Side-chain swaps in a nanobody against a bacterial 3-hydroxyacyl-CoA dehydrogenase

Target, 3-hydroxyacyl-CoA dehydrogenase: MKIQGKVIVVTGGASGLGAATATHLVEQGVKVILVDMNQEQGNALQQQLGEQAEFVQLDVTDEQAVEAFFNHVENKYGQLNGLVNCAGIAPSAKVLGRNGIHELAMFQKVLNINVSGTFNMLRFAAALIAKYELQTDEEERGVIVNTASVAAFDGQIGQTAYSASKGAVVAMTLPLARELAREAIRVMTIAPGIMETPMLKGMPQNVQDALGQMVPFPPRLAKPQEFAQLVGHIFENSYLNGEVIRLDGAIRMAPK

Starting binder, a 118-residue nanobody: QVQLVEYGGGSVQAGGYLRLSCVASGSIFPFDIRGWYRQAPGKERELVASITIDGNTNYADSVKGRFTISRDNAKNTVYLQMNSLKPEDTAVYYCAALAISGSYSDYWGQGTQVTVSS

Computed backbone of the complex, before any changes:
Amino acid sequence: MKIQGKVIVVTGGASGLGAATATHLVEQGVKVILVDMNQEQGNALQQQLGEQAEFVQLDVTDEQAVEAFFNHVENKYGQLNGLVNCAGIAPSAKVLGRNGIHELAMFQKVLNINVSGTFNMLRFAAALIAKYELQTDEEERGVIVNTASVAAFDGQIGQTAYSASKGAVVAMTLPLARELAREAIRVMTIAPGIMETPMLKGMPQNVQDALGQMVPFPPRLAKPQEFAQLVGHIFENSYLNGEVIRLDGAIRMAPK
Amino acid sequence: QVQLVEYGGGSVQAGGYLRLSCVASGSIFPFDIRGWYRQAPGKERELVASITIDGNTNYADSVKGRFTISRDNAKNTVYLQMNSLKPEDTAVYYCAALAISGSYSDYWGQGTQVTVSS
């Protein structure tokens, strides 16, 4: 779809992939609503992006707060045309760790944020997108883009909860795409590999280079802007639907 | 949610010492890498020290031999022992945590001021 002038929500939008995605979409003339728990980072990015961005502090797992948020979107913008789910957590824990047996509560928390939070956002987003009145030259109402990980496929030691959660995001892609097709809504999933982060960029160059050598090509960490470019392409390429794209430089993660 | 909170900042005379700590609440599991960063006024944030889950450490050249990073995985806490402090060490000190796997989740504290007067 043509995205200039459209309204898109980005979760996890205060940092990382979400922030890069929001920045890219604003540059393309999109009105972006950023949601995140981090008020200070969210406000800072809103100020940086200007009037094309709005930040809202939101817990994606809070059912009433998310419903109220989409009512706010409808009241203020009158439409919604996309959702990019970048919110998630990735704690590492072994089943049999130094501190004992893996806590079930942590496993459940990972699933609740990464899976239930993704679904909670998309179920309300889909309802609002479905209300969009197609113009004469338009064929689709919107796009939902979810974030998985290569850990859904190449999970490492300590990633059981994270891999399970991202496997669930992969798995729900096709049934969502099939179900929402009648509403002219596409559903896509991106599975990123190893991304550059502010903490990794602060590390010595030899550490960064060693991580980059794990990637067949290009032999470096991926940039968040490369994720954002793929999101933009998914919005513009109407035949991408019901699929999972690995964005990983052909990495296959070692066991540890 | 994971929240990182720094403790132990303050003012000290040159040659003195401080011990910073950082507790990660809302997570019962250790992170792959813990670190301390600092930002002086008008400068970019820079790495001070890092420590992996296995205990491997890395230090900025400006602090080697004076600062020691350690971690207590059971308490989900990282420490920075700062000895022989210099006025050049004056900065806001941030703790950070990294989960290597996946969603690019750096976690950062709000920072604690360290002031070293001459």

The site centres on the target's stretch from P192 to P204. The binder's CDR3 runs along it, while I33 from CDR1 and the framework residues Y37 and W108 gather around target M199. CDR1 also reaches a second patch, at target A93 and M106. Numbering is sequential along each chain and follows no antibody scheme.

All structures and effects on binding here are computed predictions, with no laboratory measurement behind them. Each trial alters the incumbent, the best design so far, and is compared with it.

1. Q: What does A96L do at the base of the binder's CDR3? A: It gives a poorer predicted binder. A96 rests its methyl group on target M199, whereas the leucine variant cannot be placed reliably on the target. Both side chains are nonpolar, so size is the likely problem: several binder residues already surround this methionine and may leave little room. The starting design remains the incumbent.

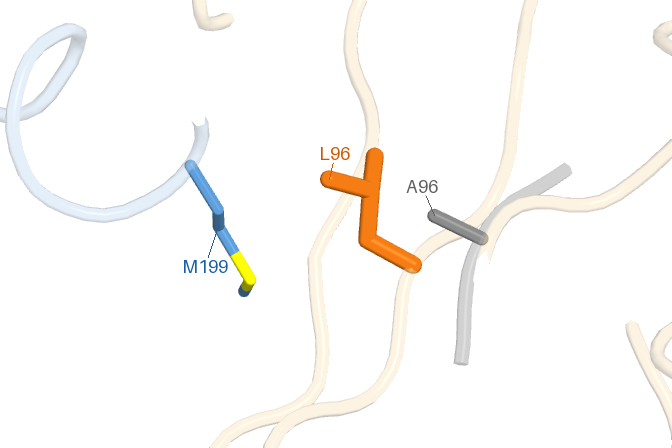
A96L beside target M199, with the old side chain gray, the new one orange and target residues blue. Dashes in these pictures mark polar contacts in a single prediction; some don't hold up in repeat predictions, and the text doesn't count them.

2. Q: How do S101D and S103T fare together in CDR3? A: Predicted affinity is essentially unchanged. S101 packs against target Q159 and hydrogen-bonds to it; D101 gives that up and lies against target A90 and Y162. S103 only grazes those two residues, while T103 meets target L17. Binder Y104 also picks up target L200. The new packing may offset the lost bond, though the separate effects are unknown. Neither swap is kept.

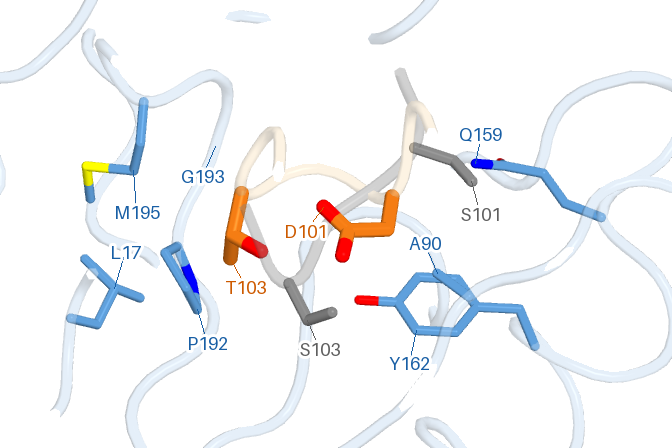
S101D and S103T among target residues including L17, A90, Q159 and Y162.

3. Q: What follows from I33E in CDR1? A: This swap is predicted to impair binding. I33 lies against target M199 and M203, and with glutamate no dependable pose emerges. Two methionines suit a hydrocarbon neighbour but offer little to a carboxylate, which would probably lose water without gaining a partner. I33 stays.

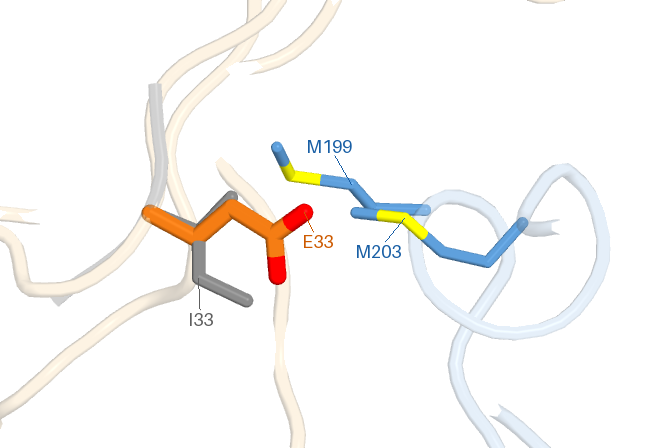
I33E near target M199 and M203, with the variant overlaid on the earlier design's pose.

4. Q: And D106Y, late in CDR3? A: Predicted affinity decreases. D106 hydrogen-bonds to target T197 and to the backbone of target M199, and packs against both. The tyrosine variant's position on the target is uncertain. A short carboxylate can accept two closely spaced hydrogen bonds, an arrangement that a bulky phenol is unlikely to reproduce. The aspartate is retained.

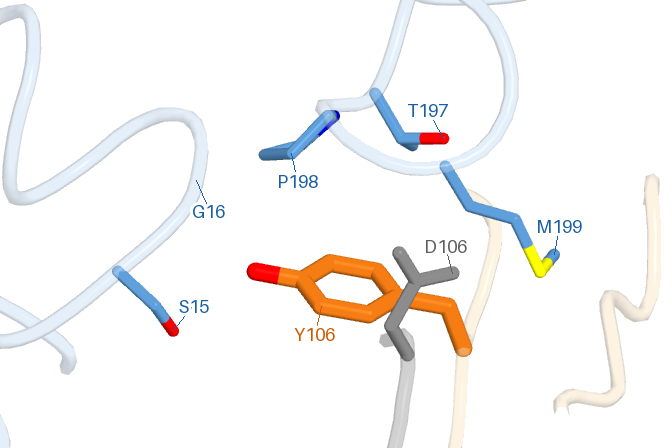
D106Y with target T197, P198 and M199.

5. Q: What happens with L98N in CDR3? A: The variant is a better predicted binder. L98 packs against target M199 and L200. N98 gives up the methionine contact, keeps L200 and adds a hydrogen bond to target T197, while binder Y104 gains contact with target S149. Asparagine is close to leucine in size, so it plausibly fills similar space while pairing with the threonine at the edge of this nonpolar patch. This design becomes the incumbent.

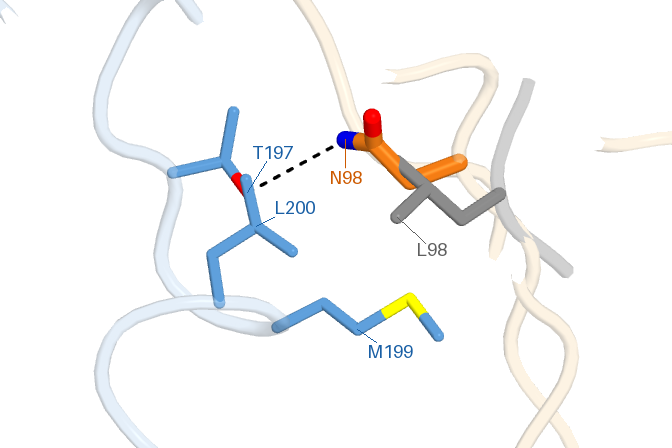
L98N beside target T197, M199 and L200.

6. Q: What comes of pairing D106Q with Y107L in CDR3? A: Predicted affinity decreases sharply. In the incumbent, D106 makes its two hydrogen bonds and packs along target T197, P198 and M199, while Y107 only skims target G88, I89 and A90. The double variant has no trustworthy pose. Glutamine is longer than aspartate and uncharged, and trial 4 makes position 106 the natural suspect, but Y107L may contribute too. Both swaps are dropped.

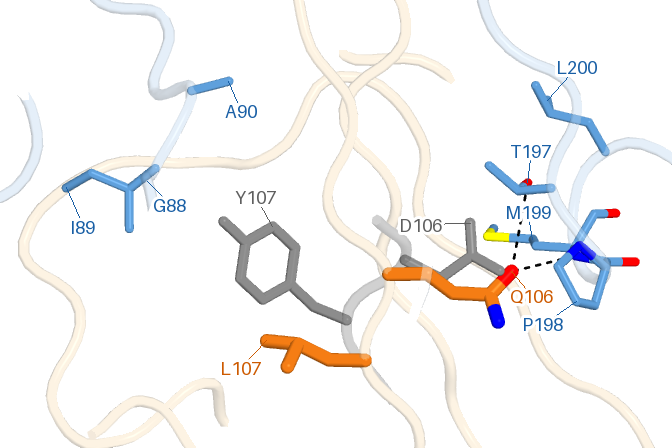
D106Q and Y107L with target residues including G88 to A90 and T197 to L200.

7. Q: How does I28T in CDR1 compare? A: It is predicted to improve binding. In the incumbent, I28 packs against target P91; T28 makes only glancing contact with target S92, A93 and M106. These contacts do not explain the gain. Threonine keeps isoleucine's branched shape but is smaller and more polar, which might suit a partly exposed position. T28 joins N98 in the incumbent.

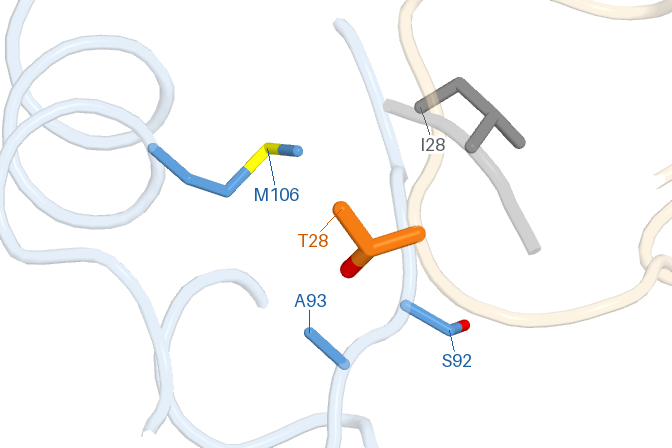
I28T near target S92, A93 and M106, with the old binder overlaid on the new pose.

8. Q: What about I33L in CDR1 together with A96E in CDR3? A: This is a far poorer predicted binder. I33 and A96 both touch target M199, with I33 also reaching target M203, and the variant finds no convincing placement. Glutamate brings bulk and charge where leucine was already unfavorable in trial 1. Yet I33L also changes a branch point beside the methionines, so the loss cannot be assigned to either swap alone. The incumbent stands.

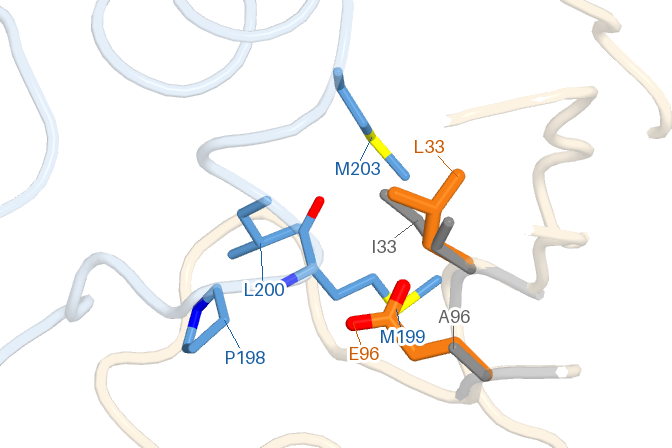
I33L and A96E near target P198, M199, L200 and M203, with the variant overlaid on the earlier design's pose.

9. Q: Where do T52S in CDR2 and N98L in CDR3 lead? A: They are predicted to impair binding severely. Position 52 has no lasting contact with the target as either threonine or serine. Leucine at 98 regains target M199 and keeps L200, but forfeits the hydrogen bond to target T197. Binder I100 also loses target L211, and binder Y104 loses both its bond and its packing with target S149. The direction agrees with trial 5, suggesting that N98 helps position the rest of CDR3, although T52S may share in the loss. Neither swap is adopted.

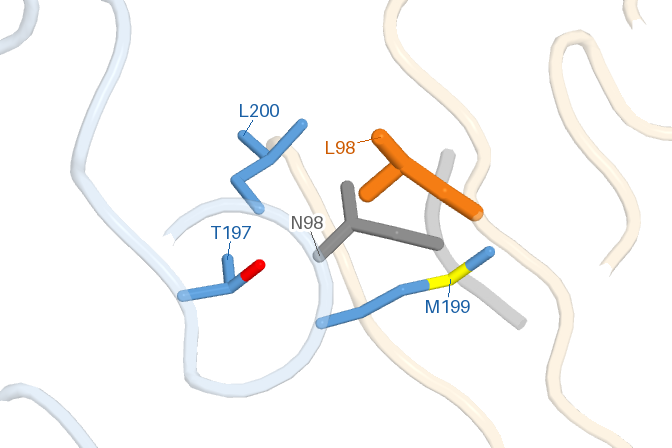
N98L beside target T197, M199 and L200.

10. Q: What is the effect of Y104L in CDR3? A: Predicted affinity decreases. Y104 packs against target L17, S149, P192 and M195, and hydrogen-bonds to S149 and the backbone of P192. L104 retains only the P192 packing. Two other hydrogen bonds also disappear, from binder F29 to target S92 and from binder S101 to target Q159. Leucine is nonpolar but lacks tyrosine's reach and hydroxyl, which this pocket appears to use. Y104 stays.

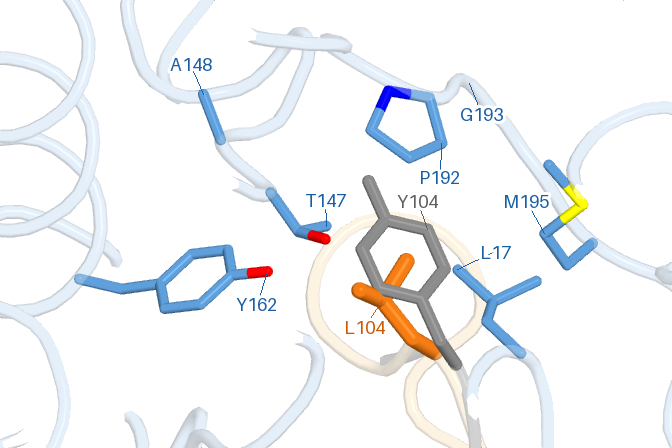
Y104L among target residues including L17, P192, G193 and M195.

11. Q: How does the design respond to G102T in CDR3? A: Predicted binding holds about level. The hydrogen bond from this residue's backbone to target Y162 survives, and the threonine adds packing against target Q159 and Y162. Binder T28 gains a bond to the backbone of target S92, while binder Y104 loses its packing against target S149. There seems to be room for a small side chain, but the extra contacts bring no net benefit. The incumbent keeps G102.

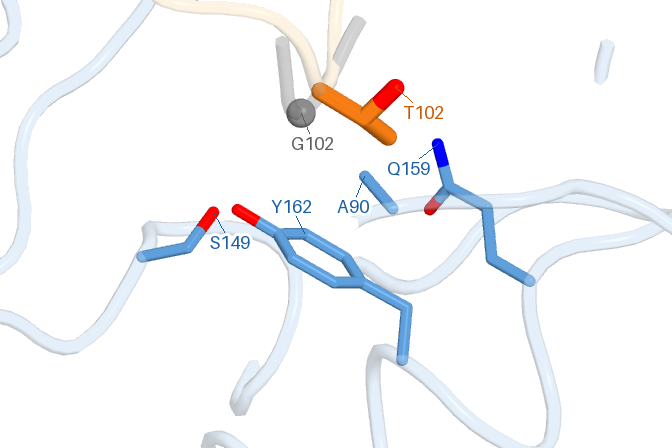
G102T with target A90, S149, Q159 and Y162.

12. Q: What results from F29Y in CDR1 plus A99N in CDR3? A: Predicted affinity increases. Y29 preserves the phenylalanine's backbone-to-backbone bond with target S92 and its packing on target S92, A93 and K94, and extends to target I157 and G158. A99 has no consistent target contact, but N99 hydrogen-bonds to target S92. The longer aromatic side chain and the new amide plausibly secure the same target loop from two binder loops, though neither swap is tested alone. Both enter the incumbent.

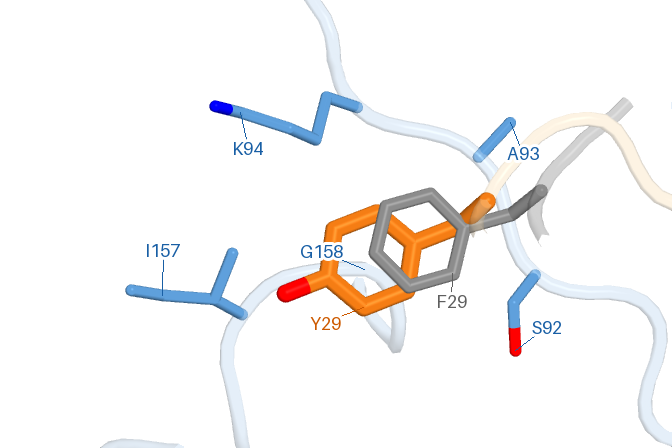
F29Y with target S92, A93, K94, I157 and G158.

13. Q: What does R34M in CDR1 bring? A: The result is a better predicted binder. Arginine and methionine alike only brush target M199, so direct contacts leave the gain unexplained. Removing a charge near a nonpolar patch might help, as might better packing within the nanobody, but both ideas are conjecture. M34 is carried forward.

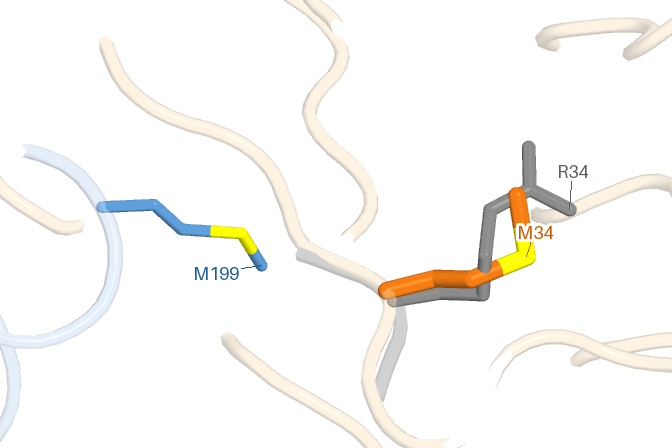
R34M near target M199.

14. Q: How does Y104S in CDR3 fare? A: Predicted affinity decreases steeply. S104 still touches target L17 and M195, but loses tyrosine's hydrogen bonds and packing with target S149 and P192. Binder Y29 loses target A93 and I157, and binder Y37 shifts its bond from the backbone of target M199 to that of P198. New contacts from binder L47 and S50 to target G202 evidently do not compensate. Together with trial 10, this suggests that the pocket needs a hydroxyl carried deep by a large ring. The tyrosine remains.

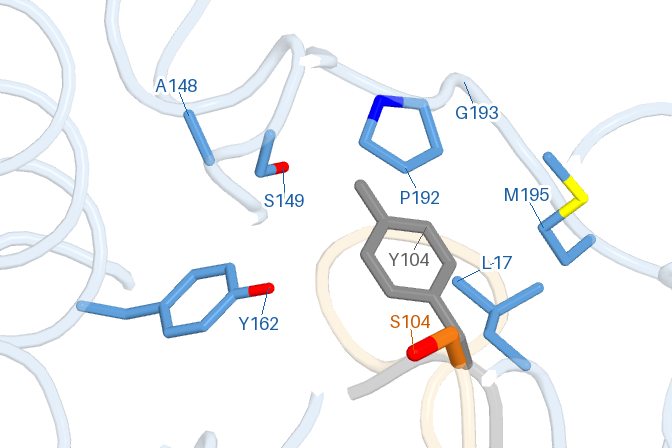
Y104S among target residues including L17, S149, P192 and M195.

15. Q: What does A96I do at the base of CDR3? A: It is predicted to impair binding. I96 touches target P198 as well as the M199 that alanine contacts. Binder Y37, however, loses its packing and backbone bond with target M199 and makes both with P198 instead. Binder L47 gains target G202, and binder Y29 loses target I157. As with leucine in trial 1, extra bulk probably disturbs the fit around the methionine. A96 is retained.

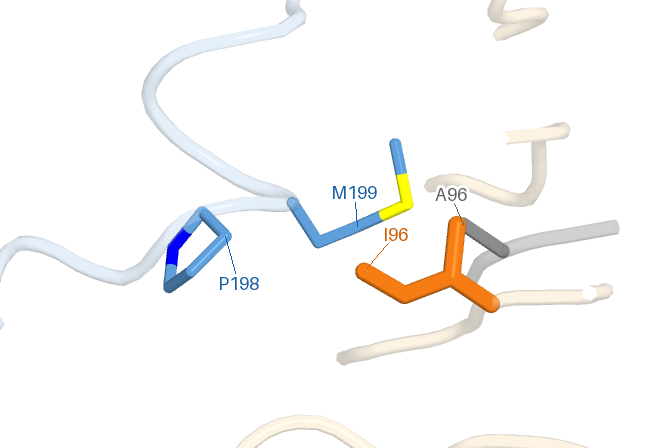
A96I beside target P198 and M199.

The best design overall comes from trial 13 and carries I28T, F29Y, R34M, L98N and A99N. It is a far better predicted binder than the starting design, and its interface is modelled with confidence.

Final binder: QVQLVEYGGGSVQAGGYLRLSCVASGSTYPFDIMGWYRQAPGKERELVASITIDGNTNYADSVKGRFTISRDNAKNTVYLQMNSLKPEDTAVYYCAANNISGSYSDYWGQGTQVTVSS

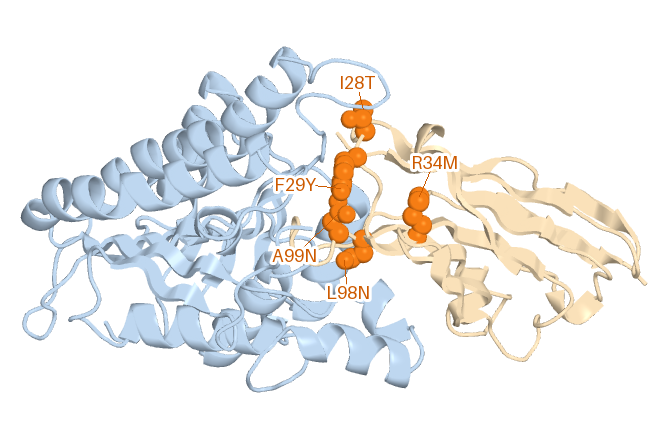
The whole final complex, with the target pale blue, the binder pale orange and the side chains that differ from the start as orange spheres.

What does this target want from a binder? Around target M199, the predictions favor a close nonpolar fit, with binder I33 and a small A96 alongside framework Y37 and W108. At neighbouring target T197 they favor short polar side chains, binder N98 and D106, the latter also bonding to the M199 backbone. In the pocket lined by target L17, S149, P192 and M195, they favor binder Y104 for both its ring and its hydroxyl.

At the target's S92 loop, the predictions favor binder T28 and, as a pair, the aromatic Y29 and hydrogen-bonding N99. They also prefer methionine to arginine at binder position 34, for reasons that remain unclear. Binder positions 101 to 103 tolerate the swaps tried without predicted gain. The changes to avoid, on these predictions, are added bulk at 96, glutamate at 33, a return to leucine at 98, a smaller residue at 104, and replacements at 106 that cannot reproduce aspartate's paired hydrogen bonds.